Editing a helical minibinder against CdiI

The target is CdiI from Gammaproteobacteria, possibly one domain of the protein: MKELFEVIFEGVNTSRLFFLLKEIESKSDRIFDFNFSEDFFSSNVNVFSELLIDSFLGFNGDLYFGVSMEGFSVKDGLKLPVVLLRVLKYEGGVDVGLCFYMNDFNSAGKVMLEFQKYMNGISADFGFENFYGGLEPASDQETRFFTNNRLGPLL

The starting binder has 88 residues: MKEEIRAFEEKVKNYPYEDLLSGEAYRRVKRKLLEMGEAFIERILKKYDLTEEEEKELELAERQIVDRVVLKAFLVRRIKRKRREKEQ

Predicted structure:
């Protein structure tokens, strides 16, 4: 049975959101299948644009969208066939999550260590409060592989 | 086949998923919704002799229906969790 795992950039600086999403987009071969919680953007979307992100941030209220990413490279030689990107805006913040399926926990743990390295490596550039990864929903601390630079409890 | 897709959509939209605050309960509801989609595809493929294009359209429709509900459940849960953390 496959399980769903995710990594989260929590509390993303809204002035950097577009650039973070473009950085993440650059790790994939393409994006597709946008799902919007509200009708805040009317164009077909196959790339992130400033207009999309400005519209998202300008909408009054809680809001989210999801998009699929094909061929996501965590690092050279480690490519996930499909990753679901979820962007959530709420009172007090914006979170960016990457979700993916894995067949077993050992394989997920190895991927999580590479995600931790990646997320830590870009943290200075994009300004987010926390980064963590775990069994979806990774906001639950008891099922995390890492929180920021600390491992566990599942590792 | 259109009527069956609409019935499936209503069934998925109305799936009773209370107690989303527990991570285990949320994951069970999500798994069940995904299983319902797989079972639906299987039933339609057994019932109808679809072309390759019709199969792709069916699978896309199923994915969109299920993904919309799962994404909504994720949003609802995450906002509720953040509000409870703020209050405590």

The site on CdiI combines a strand surface, including Tyr64, Arg86 and Leu88, with loops bearing the acidic Asp62, Glu136 and Asp140. The binder's helix 3 lies across the strands, while helix 2 meets the target around Leu4, Glu136 and Pro137.

All structures and outcomes here are computed predictions, not laboratory measurements. Each round edits the template, meaning the best design up to that point, and is compared with it.

1. R27S and A73Y are made together. Binder Arg27, on helix 2, rests against target Leu135 and Glu136, while Ala73, on helix 3, has no lasting contact with CdiI. By the model, the variant is about as likely to bind, and the template stays. Neither new side chain engages the target, which suggests that the packing of Arg27 is dispensable here.

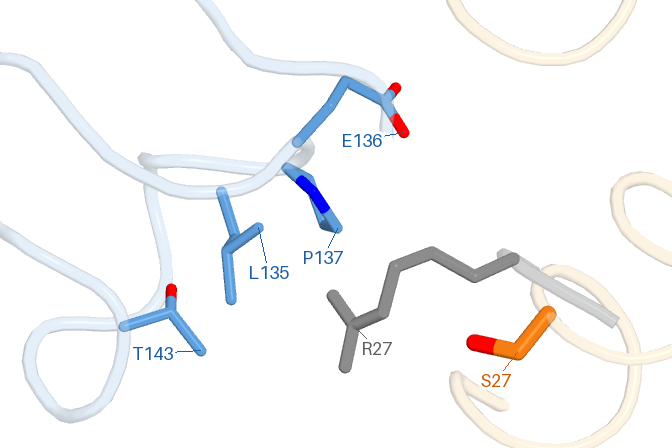
R27S near target Leu135, Glu136 and Pro137, with the old side chain in gray, the new one in orange and target residues in blue. Only one of the repeated predictions is pictured each time, with dashes for its possible hydrogen bonds; the description keeps to bonds found in a majority of the models.

2. F74W enlarges a helix 3 ring that leans on target Arg86. The model finds this design far more likely to bind, and it becomes the template. Trp74 keeps that contact, reaches target Ile8, Leu88 and Glu136, and forms a hydrogen bond with Glu6. The indole probably helps by covering more of the strand surface and offering an NH donor that phenylalanine lacks.

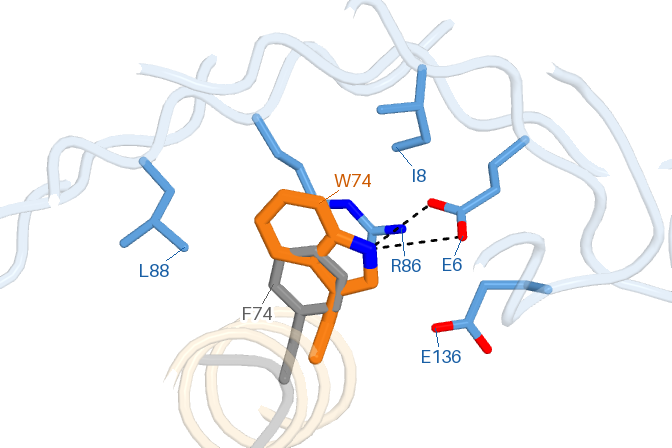
F74W with target Glu6, Ile8, Arg86, Leu88 and Glu136.

3. D67H replaces a helix 3 aspartate that touches target Leu84 and Tyr101 and hydrogen bonds to the latter. Binding is predicted to be less likely, so the edit is dropped. His67 makes the same contacts, leaving the decline unexplained, although the loss of negative charge may matter.

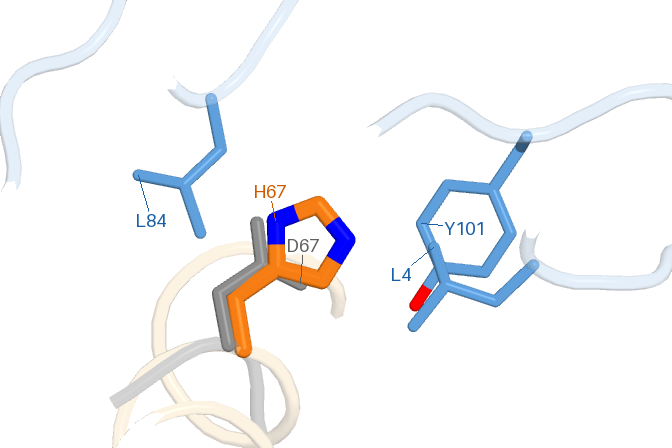
D67H beside target Leu4, Leu84 and Tyr101.

4. K30H alters a helix 2 lysine that lies against target Leu4 and holds Glu136 through both a salt bridge and a hydrogen bond to its backbone. The result is far less likely to bind, by the model, and is set aside. His30 still touches Leu4 and hydrogen bonds to Glu136, but the salt bridge is gone. A shorter, mostly neutral side chain seems a poor partner for this acid.

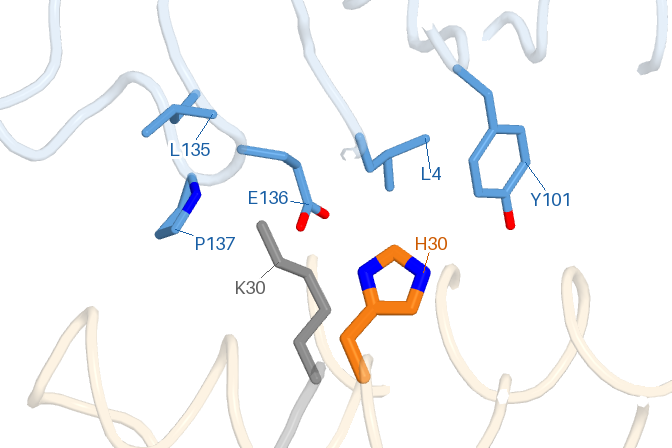
K30H with target Leu4, Tyr101 and Glu136.

5. G23K changes a helix 2 glycine that grazes target Asp140, and K86N changes a helix 3 lysine paired with target Glu91. Together they make binding less likely in the model, and neither is kept. Lys23 meets Asp140 and forms a salt bridge with target Glu142, while Asn86 hardly reaches Glu91. The new charge pair may not repay the lost one, but either edit could be responsible.

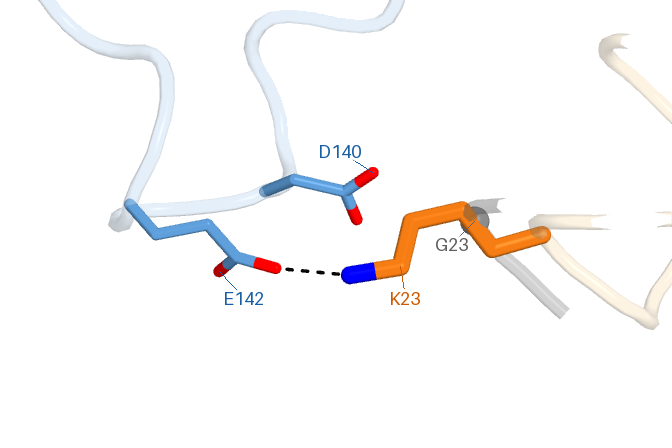
G23K near target Asp140 and Glu142.

6. Y26F and E38H both fall on helix 2. Binder Tyr26 sits against target Glu136 and Pro137, hydrogen bonding to the glutamate, and Glu38 touches target Met1. The model rates the pair far less likely to bind, so the template stands. Phe26 preserves the packing without the hydrogen bond, and His38 has no stable contact. The missing hydroxyl is a plausible cause, though this round cannot separate the edits.

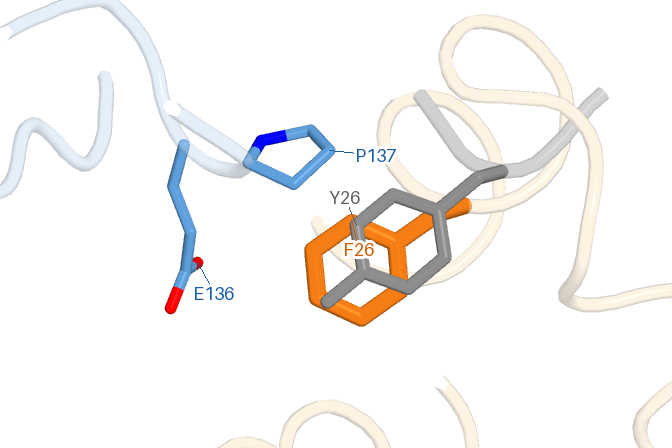
Y26F beside target Glu136 and Pro137.

7. Y26R, on its own, replaces the same tyrosine at target Glu136 and Pro137. Predicted binding becomes far less likely, and Tyr26 stays. The model cannot place this binder reliably, so there are no new contacts to interpret. A positive charge apparently cannot stand in for the ring and its hydroxyl, even next to an acid.

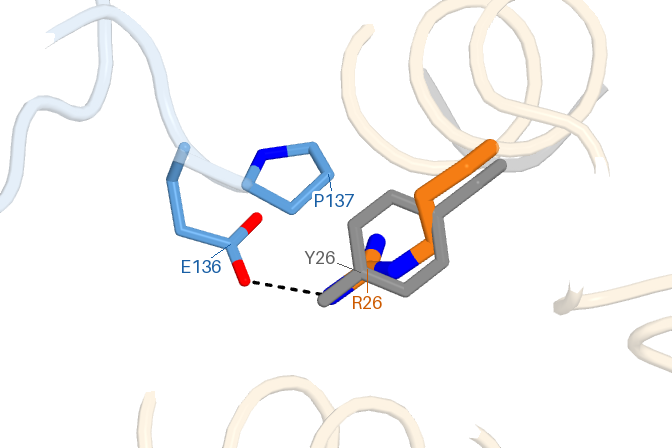
Y26R with target Glu136 and Pro137.

8. L71Y and I79Y put two tyrosines on helix 3, where Leu71 contacts target Tyr64 and Arg86, and Ile79 contacts target Asp62 and Leu88. The modelled likelihood of binding is about the same, and the template is retained. Tyr71 meets target Ser37, Tyr64 and Leu88, while Tyr79 touches Tyr90 and hydrogen bonds to Asp62 and the backbone of Glu91. The binder also shifts and loses packing against target Tyr101, so gains and losses may cancel.

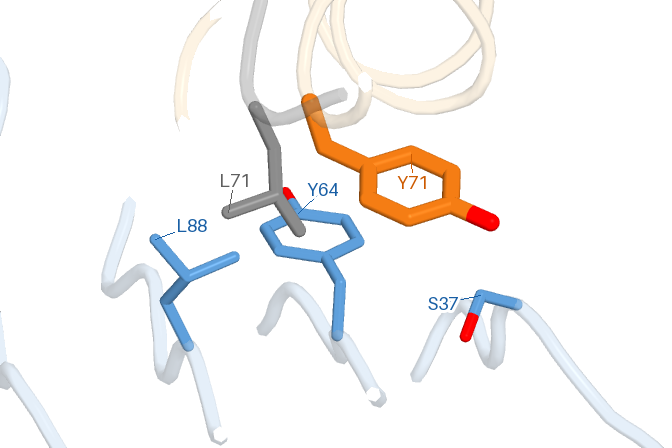
L71Y near target Ser37, Tyr64 and Leu88, with the old binder laid onto the new pose.

9. V70M lengthens a helix 3 side chain that only brushes target Leu4 and Arg86. By the model, binding is about as likely as before, and Val70 remains. Methionine skims the same residues plus target Glu136, so its extra length seems to bury little additional surface.

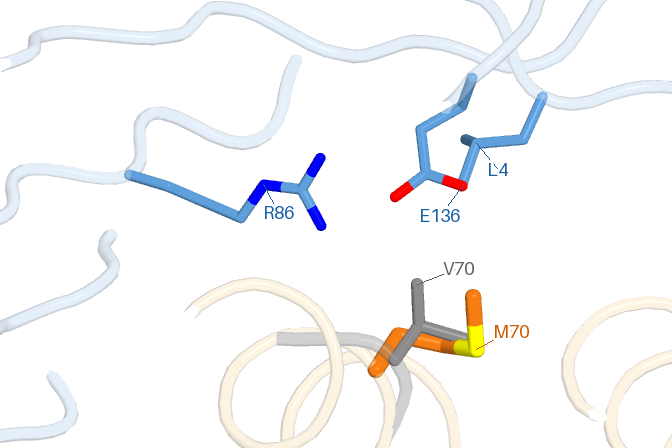
V70M with target Leu4, Arg86 and Glu136.

10. L75Y edits a helix 3 leucine resting on target Tyr64 and Leu88. This variant is more likely to bind, according to the model, and becomes the template, now carrying F74W and L75Y. Tyr75 keeps both contacts and extends to target Asp62, while binder Arg78 picks up target Ile8. The broader ring probably fills the space between strand and loop more fully.

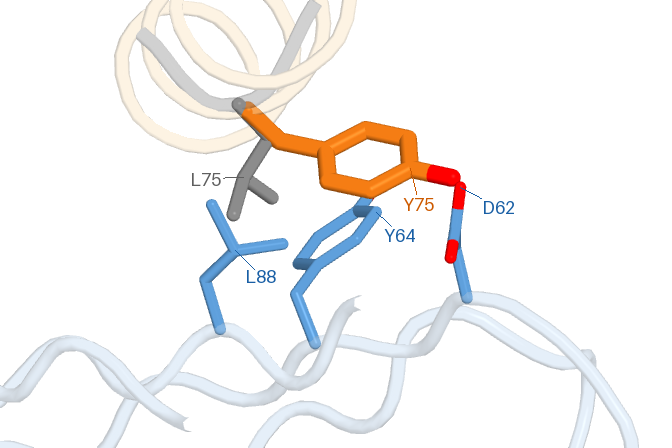
L75Y with target Asp62, Tyr64 and Leu88.

11. L60E and R77Y both change helix 3. Leu60 has no persistent target contact, whereas Arg77 touches target Pro137, hydrogen bonds to Ser139 and forms a salt bridge with Asp140. The model sees about the same chance of binding, and neither edit is adopted. Glu60 finds no partner, and Tyr77 stays on Pro137 while hydrogen bonding to Asp140. This loop may accept a neutral donor in place of a charge.

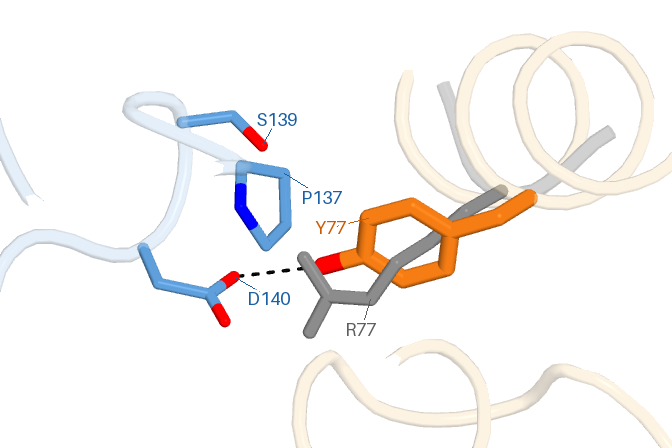
R77Y beside target Pro137, Ser139 and Asp140.

12. R78N shortens a helix 3 arginine that lies on target Ile8 and Leu88, forms salt bridges with Glu10 and Asp95, and hydrogen bonds to Tyr132. The design is predicted to be about as likely to bind, leaving the template unchanged. Asn78 retains only a glancing contact with Leu88. New packing of binder Trp74 on target Tyr64, and of Ile79 on target Tyr90, may compensate, or the salt bridges may barely repay the cost of shedding water.

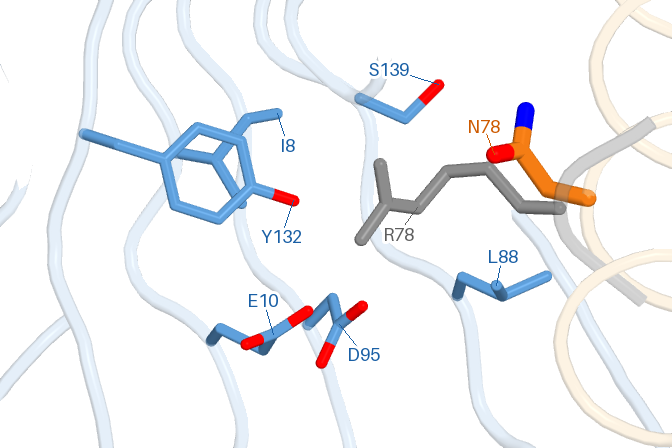
R78N with target Ile8, Glu10, Leu88, Asp95 and Tyr132.

13. K30R and R78P replace the lysine paired with target Glu136 and the arginine paired with target Glu10 and Asp95. Binding is far less likely, by the model, and the variant is discarded. Arg30 keeps the salt bridge and touches target Leu4, while Pro78 scarcely reaches target Ser139, and the binder moves on the site. Since losing Arg78 is tolerated in round 12, proline's tendency to disrupt a helix is the likelier cause, though this round alone does not isolate it.

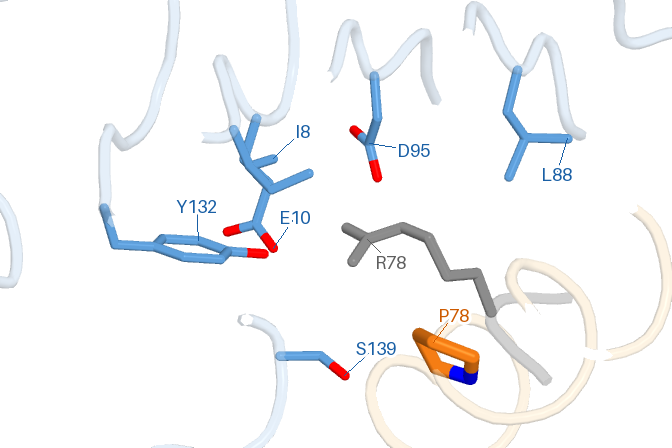
R78P with target Glu10, Leu88, Asp95 and Ser139.

14. R27L is combined with L60V. In this template, binder Arg27 touches target Pro137 and pairs with Asp140, while Leu60 still lacks a regular partner. The computed chance of binding hardly moves, so the template holds. Leu27 keeps the Pro137 contact and Val60 adds none, suggesting that this salt bridge contributes little.

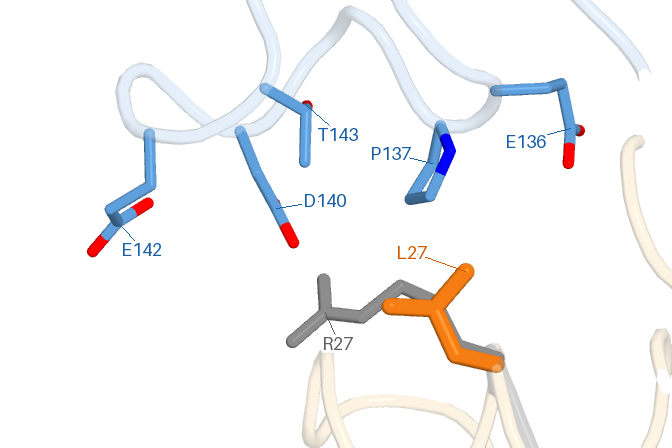
R27L near target Glu136, Pro137 and Asp140.

15. K30R is paired with R78N, again replacing the lysine at target Glu136 and the arginine at target Glu10 and Asp95. The model judges the design more likely to bind, and it becomes the template. Arg30 lies against target Leu4 and forms a salt bridge with Glu136, whose backbone now hydrogen bonds to binder Arg27. Asn78 just grazes target Leu88. Because R78N alone is neutral, the gain points to K30R, at least alongside Asn78, perhaps because arginine combines charge with a longer reach. This design differs from that of round 13 only at position 78, which implicates proline in that decline.

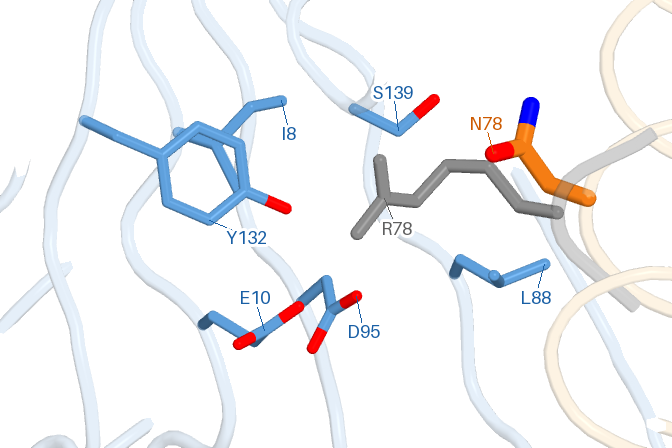
R78N, made alongside K30R, with target Glu10, Leu88 and Asp95.

The best design overall comes from round 15 and carries K30R, F74W, L75Y and R78N. By the model, it is far more likely to bind than the starting design, and its interface is predicted with confidence.

Its sequence is: MKEEIRAFEEKVKNYPYEDLLSGEAYRRVRRKLLEMGEAFIERILKKYDLTEEEEKELELAERQIVDRVVLKAWYVRNIKRKRREKEQ

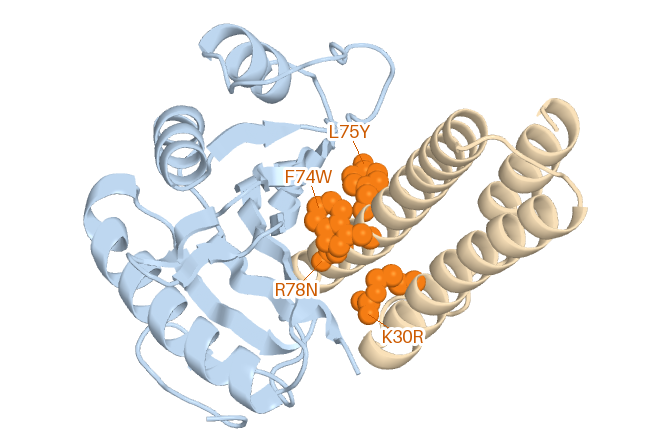
The whole final complex, with the target in pale blue, the binder in pale orange and the side chains that differ from the start as orange spheres.

For CdiI, the predictions favor large aromatic side chains where helix 3 crosses target Tyr64, Arg86 and Leu88: tryptophan at binder position 74 above all, and tyrosine at 75. Binder Leu71 and Ile79 flank this patch, and changing both to tyrosine brings no gain. At target Glu136, the model prefers tyrosine at binder position 26 and a long, positive side chain at 30, with arginine doing best when position 78 is asparagine.

Around this core, binder Arg63, Arg77, Lys82, Arg83 and Lys86 pair with target acids. A salt bridge need not be essential, however, as positions 27, 77 and 78 each tolerate a neutral replacement. The predictions argue against proline at 78, histidine at 30 or 67, and arginine at 26. They also disfavor Y26F with E38H and G23K with K86N, although the share of each edit in those pairs is unresolved.